# Substitutions in a minibinder against a fungal semialdehyde dehydrogenase domain

The target was a semialdehyde dehydrogenase NAD-binding domain-containing protein from the fungal group Agaricomycotina. Its binding site combined a helical surface rich in phenylalanine and isoleucine with loops offering aromatic rings, polar side chains and exposed backbone.

Target sequence: MTTSATALILGATGQTGQQLFSTLLSSSFYTRIGEYGRRVTADDKVPAASKEKLEQHTIDFEKLDASGLDAKPWDVVFITLGTTKKNAGSAEKFVKIDREYVIDAAKEAKVSQGSENNQRLVYLSSTGANSKSSFLYPQSKGLTEEGLAKLGYKETIVFRPGYLAGTSRGESRVAESIFGTFTGFISHFSNSVEINIGTLGKAIAIAGKLGSDNLPASVGATKVNLDDGTTYTVIGNAGAIELAKLDL

The 64-residue minibinder met this site with two helices.

Starting sequence: MTDKERRILELIKLFEKFADKFDEELDKAFENNVDDDIIEPMENFFSVSYEIYEEQLEKILKED

Here is the predicted structure of the unmutated complex.
């Protein structure tokens, strides 16, 4: 078990990403943090004690070769990106571009030492991710998982949380404005497990520290096997809650 | 058409209407440069709704 690691984070300005970022900054295990994104955390929101271990890089996803993502072999690469491009024109186009940006950024951040990669990729997906789905969102999430897993990182760990609690914008307001008749159906059948975004951020950081082989059995992590022999680890909502009980 | 088949079709149609509406609202959000803070909950809500839909579909399919 290593005593320290360096971490790259893509997506620190999203709600879950902010929780992960805060956890990384306060951790003694993560000794160097690279924040990359279209936007980076404002200077006045970074604790003074944490600034020396932080480096921040604004990137253009259309020009990843100039991003600096490949400057260091970061031990752990965290991806919590939610929205990467505005003005895409349609939901279908946005979801595809978002998927391509995630995969291409992770590809750029992969820095192998000789023929071997020693980096751990940790991706925030969602419950229901399914590359075979006929629905836009589950399909795109599933395809992103598969694309990331095939990049050749030492290992890929994927979180599929359920309902995210503690967000700054209420999901009920979104539901009321756009999902009327179906939200009535969902509320009748809704027994979905939820997770606080702070708990989720902590779980993600701990997964980055432990890696797949050192996850407690109580986490209930599973493996996905792709047709080319690639495998990756999946942690569901209950597993994330369980993992967050450990100390970082 | 059996009762089981009718219920499956009704569930599929209900979710398709929801997915179409979600796509429309996501398009509007991008046209209006809505912040990540709104997009993340929208995506999460859809993912949870899809999981509920899949669970209900499986439940009906397993009925005798």
């Amino acid at each position: 078990m290593t005593t320290s690691a360096t971490a790259l984070i893509l997506g620190a300005t999203g709600q879950t990403g902010q929780q992960l970022f805060s956890t990384l900054l306060s951790s003694s295990f993560y000794t160097r943090i690279g924040e990359y994104g279209r936007r980076v955390t404002a200077d006045d929101k970074v604790p003074a004690a944490s600034k020396e271990k932080l480096e921040q890089h604004t990137i253009d996803f259309e020009k990843l070769d100039a991003s600096g993502l490949d400057a260091k072999p970061w031990d752990v690469v965290f991806i919590t990106l939610g929205t990467t491009k505005k003005n895409a024109g349609s939901a279908e186009k946005f979801v595809k571009i978002d998927r391509e940006y995630v995969i291409d950024a992770a590809k750029e951040a992969k820095v192998s030492q000789g023929s071997e990669n020693n980096q751990r990729l940790v991706y925030l997906s969602s419950t229901g991710a399914n590359s075979k789905s006929s629905f836009l969102y589950p399909q795109s999430k599933g395809l992103t998982e598969e694309g990331l897993a095939k990049l050749g990182y030492k290992e890929t760990i994927v979180f599929r949380p359920g309902y995210l609690a503690g967000t700054s914008r209420g999901e009920s307001r979104v539901a009321e404005s756009i999902f009327g008749t179906f939200t009535g159906f969902i509320s009748h059948f809704s027994n979905s497990v939820e997770i606080n975004i702070g708990t989720l951020g902590k779980a993600i950081a701990i997964a980055g520290k432990l890696g797949s082989d050192n996850l407690p059995a109580s986490v209930g992590a599973t493996k996905v096997n792709l047709d080319d022999g690639t495998t990756y680890t999946v942690i569901g909502n209950a597993g994330a809650i369980e993992l967050a009980k450990l100390d970082l | 058409m059996t009762d089981k088949e009718r219920r499956i079709l009704e569930l599929i149609k209900l979710f398709e209407k929801f997915a179409d509406k979600f796509d429309e609202e996501l398009d509007k959000a991008f046209e209006n440069n809505v912040d990540d803070d709104i997009i993340e909950p929208m995506e999460n809500f859809f993912s949870v709704s899809y999981e509920i839909y899949e669970e209900q579909l499986e439940k009906i399919l397993k009925e005798d």

Nothing was measured in the laboratory: all structures and effects on binding were predicted by a model. Each candidate was made from, and compared with, the best design so far, called the parent.

## D36N and E40I

Binder Asp36 formed a salt bridge with target Arg39, while binder Glu40 hydrogen-bonded to the target backbone at Gln15 and Thr16. After D36N and E40I, the binder was predicted to hold the target more loosely than the parent did. It could not be placed reliably, but removing both carboxylates probably cost polar anchoring.

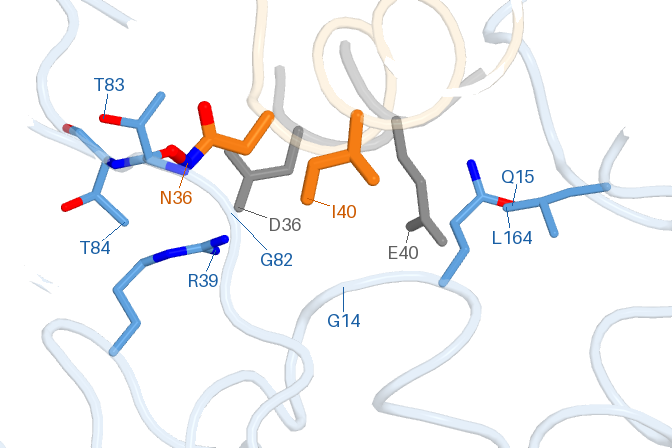
D36N and E40I near target Gln15 and Arg39, with old side chains gray, new ones orange and target residues blue. Only one of the repeated predictions is pictured each time, with dashes for its possible hydrogen bonds; the text follows the consensus of the predictions, so the two can differ.

## E43R and Y50K

Binder Glu43 lay against target Tyr137. Binder Tyr50 rested on target Gly128, Phe135 and Pro138 and hydrogen-bonded to Ser133. Compared with the parent, the candidate carrying E43R and Y50K showed a loss of predicted affinity. No dependable structure emerged; the charge reversal, the missing ring or both may have been responsible.

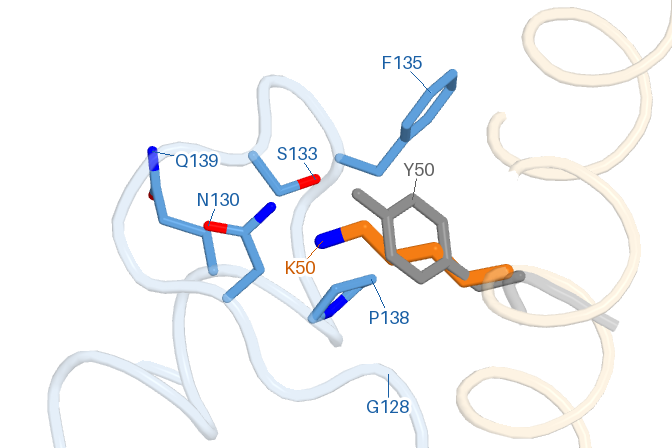
Y50K overlaid on the parent's pose, near target Ser133, Phe135 and Pro138.

## F30M, N44R and Y53F

Binder Phe30 touched target Phe94, binder Asn44 hydrogen-bonded to the target backbone at Gly162 and Leu164, and binder Tyr53 touched target Phe135. With F30M, N44R and Y53F, the modelled hold was looser than the parent's. The new contacts were uncertain, although arginine may have been too long to reproduce the asparagine's bonds.

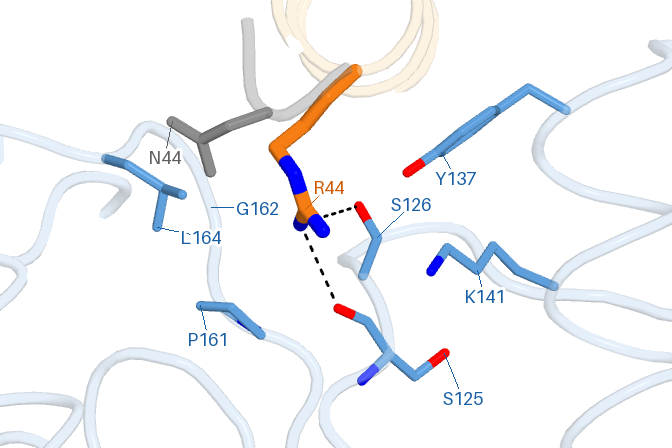
N44R near target Ser126, Gly162 and Leu164.

## D36E and D37E

These substitutions lengthened binder Asp36, the partner of target Arg39, and binder Asp37, whose backbone bonded to target Gln15. Computationally, the candidate bound favorably compared with the parent, and replaced it.

Glu36 kept the salt bridge and added a hydrogen bond to target Thr13. Glu37 kept the backbone bond, leaned on target Gln15 and bonded to Gln18. The extra methylene groups apparently brought new partners within reach without changing the charge.

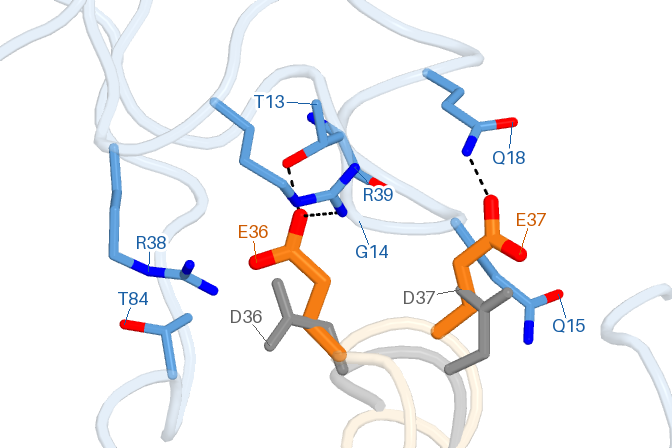
D36E and D37E near target Thr13, Gln15, Gln18 and Arg39.

## A19D, D27E and N33D

Binder Ala19 touched target Phe135, whereas binder Asp27 and Asn33 had no persistent contacts in this parent. After A19D, D27E and N33D, the binder was predicted to hold on more tightly, and all three were carried forward.

Asp19 still touched target Phe135, and Asp33 grazed target Arg38 and Lys86. Glu27 settled against target Ser90, Ala91 and Phe94 and bonded to the Ala91 backbone. Its reach may have helped, but its contribution was not isolated.

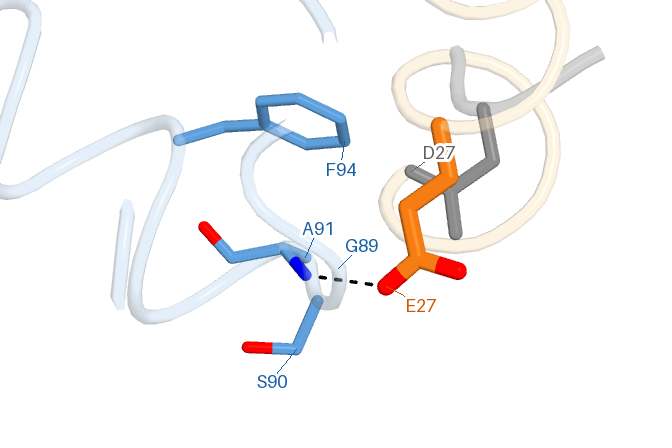
D27E near target Ser90, Ala91 and Phe94.

## P41D and F46Y

Binder Pro41 only brushed target Gln15 and Thr167, while binder Phe46 lay on target Tyr137 and Pro138. The candidate carrying P41D and F46Y showed a gain in predicted affinity and became the parent.

Asp41 hydrogen-bonded to target Gln15 and touched Val174, and Tyr46 kept the ring contacts. Elsewhere, binder Asp23 gained a bond to target Tyr137. The added bonds, or relief from a helical proline, could explain the gain.

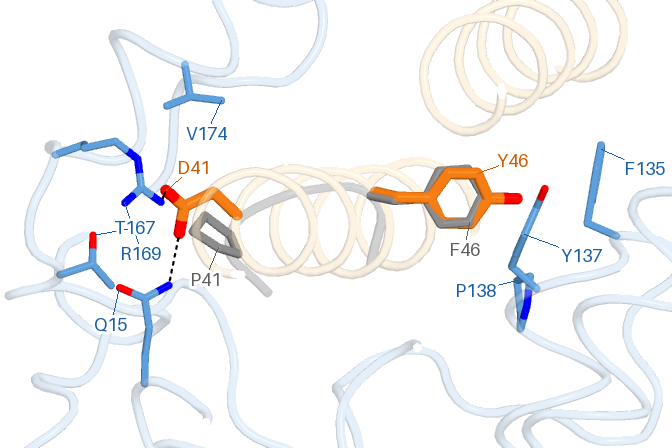
P41D and F46Y near target Gln15, Tyr137, Pro138 and Val174.

## E37D, F45M and E51D

Binder Phe45 sat among target Tyr163, Ala175, Phe179, Thr183 and Ile186. Binder Glu37 bonded to target Gln15 and Ser168, and binder Glu51 to the backbone of target Gly128. Judged against the parent, the predicted hold with E37D, F45M and E51D was far looser.

The binder shifted: Met45 touched only target Phe179 and Phe182, Asp37 lost target Ser168, and Asp51 bonded to target Thr127 instead. Poorer pocket filling and shorter acids may both have contributed.

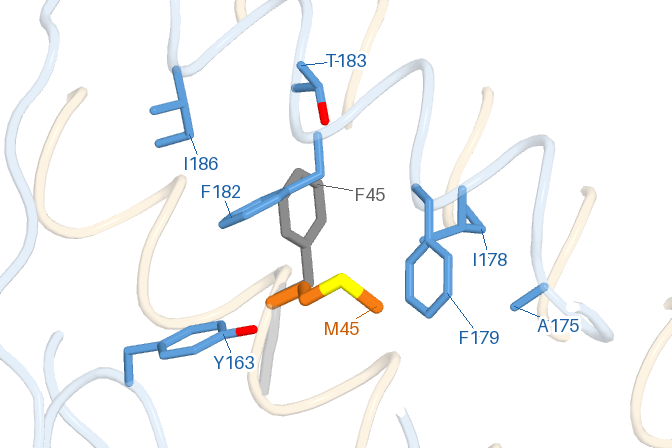
F45M near target Tyr163, Phe179 and Phe182.

## N32E and Q56R

Neither Asn32 nor Gln56 of the binder had a lasting target contact. Computationally, the candidate carrying N32E and Q56R bound comparably to the parent, which was retained. Glu32 found no partner and Arg56 merely skimmed target Phe185, suggesting that both positions were peripheral.

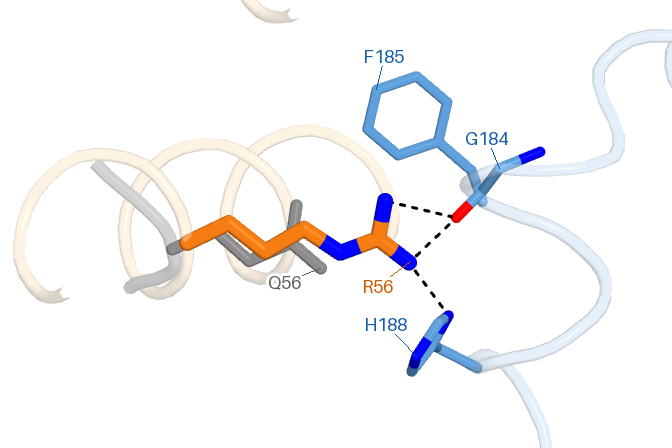
Q56R near target Phe185 and His188.

## Y46N and E51G

Binder Tyr46 covered target Tyr137 and Pro138, and binder Glu51 engaged the backbone of target Gly128. After Y46N and E51G, the binder was expected to hold on far more loosely than the parent.

In a shifted pose, Asn46 touched target Tyr137 but not Pro138, and Gly51 made only glancing contact. Lost packing, the missing hydrogen bond and glycine's tendency to weaken helices were all plausible causes.

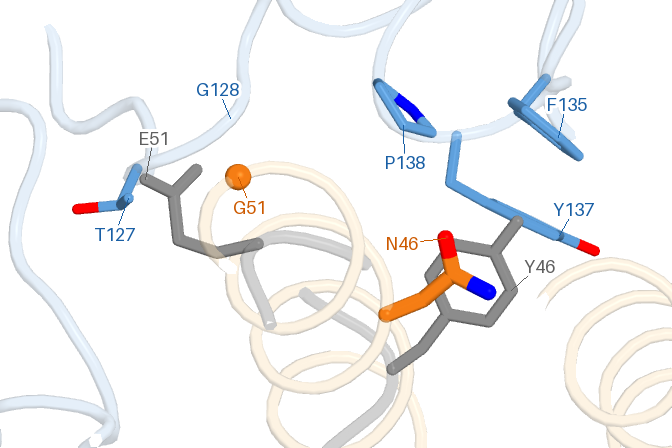
Y46N and E51G near target Gly128, Tyr137 and Pro138.

## F15S and E43Y

Binder Phe15 rested against target Phe135, and binder Glu43 now hydrogen-bonded to target Thr83. Relative to the parent, the candidate carrying F15S and E43Y showed a large loss of predicted affinity. Its placement was too uncertain to explain this, though serine could hardly replace a ring and tyrosine may have crowded a polar position.

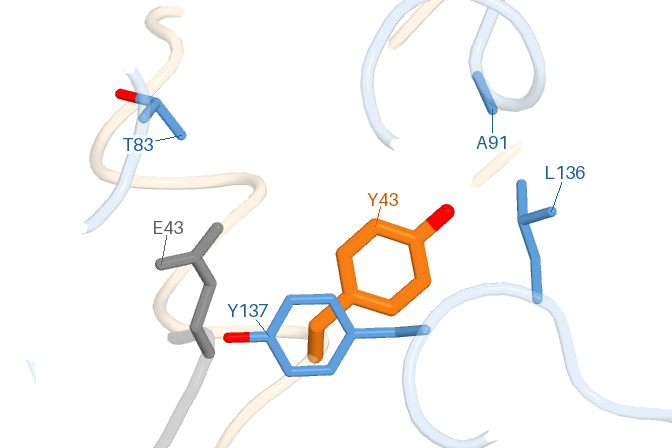
E43Y near target Thr83 and Tyr137.

## E37I and F45Y

Binder Glu37 bonded to target Gln15 and Ser168, and binder Phe45 filled the pocket beside target Phe179. With E37I and F45Y, the modelled hold was neither firmer nor looser, and the parent stayed.

Ile37 touched target Gln15 without hydrogen bonding, while Tyr45 lay among target Ala175, Glu176, Phe179 and Ile186. Keeping a ring probably preserved the packing. The bonds at binder position 37 seemed dispensable, unless the substitutions offset each other.

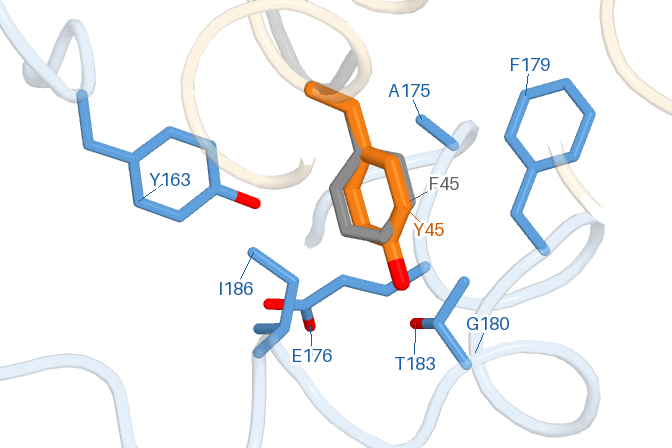
F45Y near target Ala175, Glu176, Phe179 and Ile186.

## N44W and F45L

Binder Asn44 bonded to the target backbone at Gly162 and Leu164, next to the pocket holding binder Phe45. Computationally, the candidate carrying N44W and F45L bound very unfavorably compared with the parent.

The binder adopted a different pose, with Trp44 on target Tyr137 and Leu45 on target Phe182. Tryptophan probably could not fit the asparagine's place, and leucine may have underfilled the pocket.

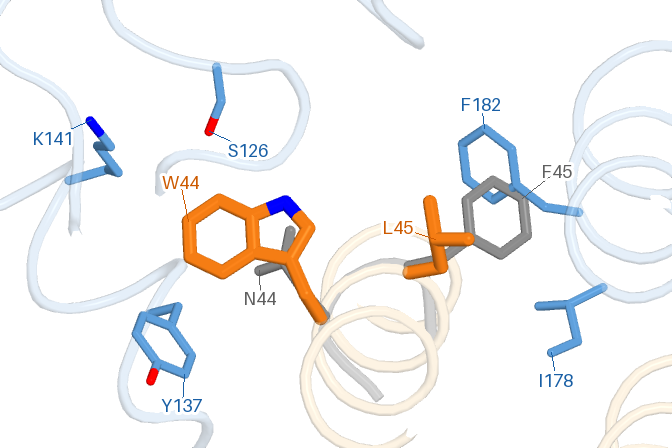
N44W and F45L near target Tyr137 and Phe182, with the parent overlaid on the candidate's pose.

## F30L and F45Q

Binder Phe30 lay against target Thr83, Lys85 and Phe94, and binder Phe45 occupied its largely nonpolar pocket. After F30L and F45Q, the binder was predicted to hold on much more loosely than the parent.

It sat differently, leaving Leu30 without a stable partner and Gln45 against target Tyr163 and Phe182. A polar amide was probably a poor substitute for the ring in that pocket.

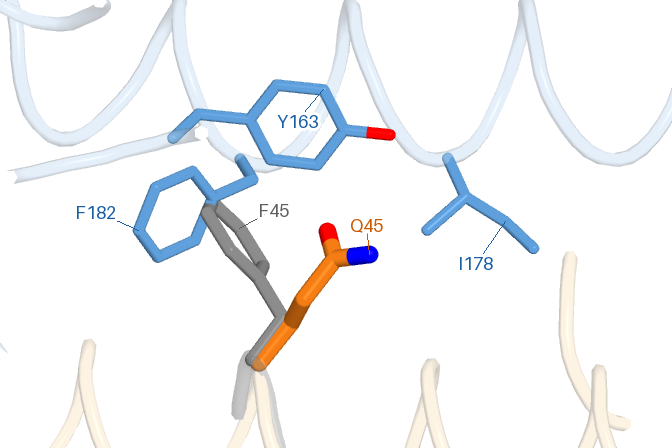
F45Q near target Tyr163, Ile178 and Phe182, with the parent overlaid on the candidate's pose.

## D19Q and E37D

Binder Asp19 touched target Phe135, and binder Glu37 reached target Gln15 and Ser168. Compared with the parent, the candidate carrying D19Q and E37D showed a large loss of computed affinity. No reliable contacts were available to explain it. Both candidates restoring Asp37 fared badly, but neither tested it alone.

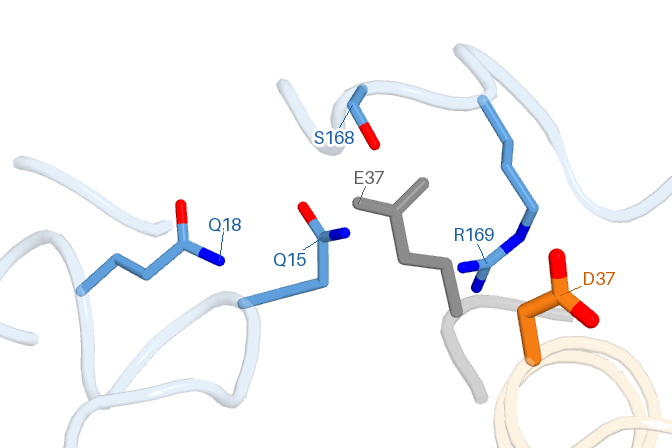
E37D near target Gln15, Gln18 and Ser168.

## F22W and F30L

Binder Phe22 spanned target Tyr137 and Phe179, while binder Phe30 met target Thr83, Lys85 and Phe94. Judged against the parent, the predicted hold with F22W and F30L was looser.

Trp22 kept only target Tyr137, and Leu30 only target Phe94. Binder Asp23 and Leu26 also lost contact with target Tyr137, suggesting that the altered side-chain sizes disturbed packing along the first helix.

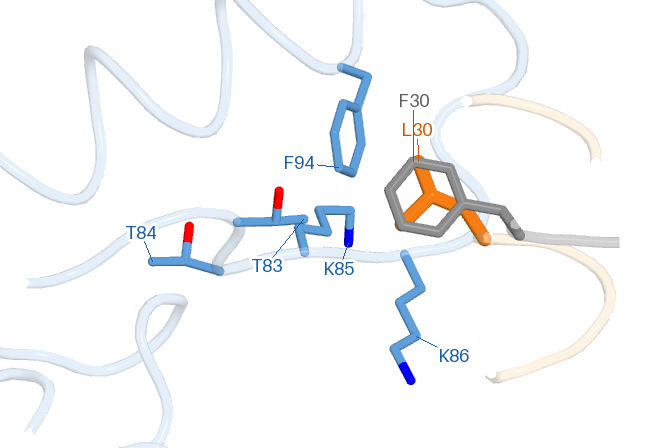
F30L near target Thr83, Lys85 and Phe94.

## The final design

The best design carried A19D, D27E, N33D, D36E, D37E, P41D and F46Y. It was predicted to bind far better than the starting design, and its interface was modelled with confidence.

Final sequence: MTDKERRILELIKLFEKFDDKFDEELEKAFENDVDEEIIEDMENFYSVSYEIYEEQLEKILKED

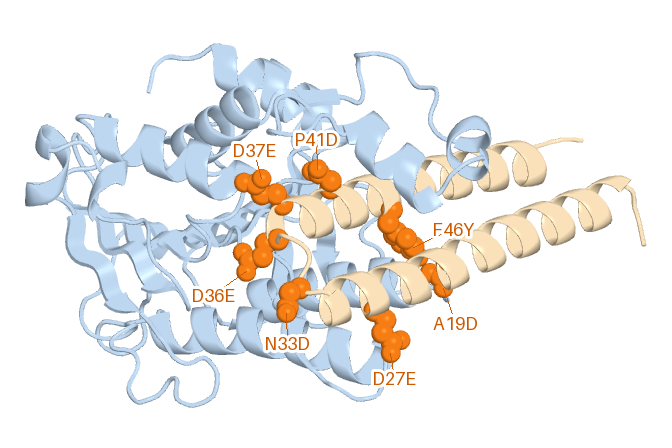
The final complex, with the target pale blue, the binder pale orange and side chains that differ from the start as orange spheres.

## What the target wants from a binder

The predictions favored an aromatic binder face: Phe or Tyr at position 45 beside target Phe179 and Ile186, rings at 22 and 46 against target Tyr137, at 15 and 50 against target Phe135, and at 30 against target Phe94. Within this face, they favored a compact Asn44 bonding to the target backbone.

Around it, they favored acidic binder residues able to reach polar partners: Glu36 for target Arg39, Glu37, Glu40 and Asp41 around target Gln15, Glu43 for target Thr83, and Glu51 for target Gly128. Binder position 37 also tolerated isoleucine alongside F45Y.

Because substitutions always came in groups, these individual preferences remained inferences. The predictions disfavored candidates with a nonaromatic residue at binder position 45, a bulky one at 43 or 44, the loss of an interface ring, or a shortened side chain at 37 or 51.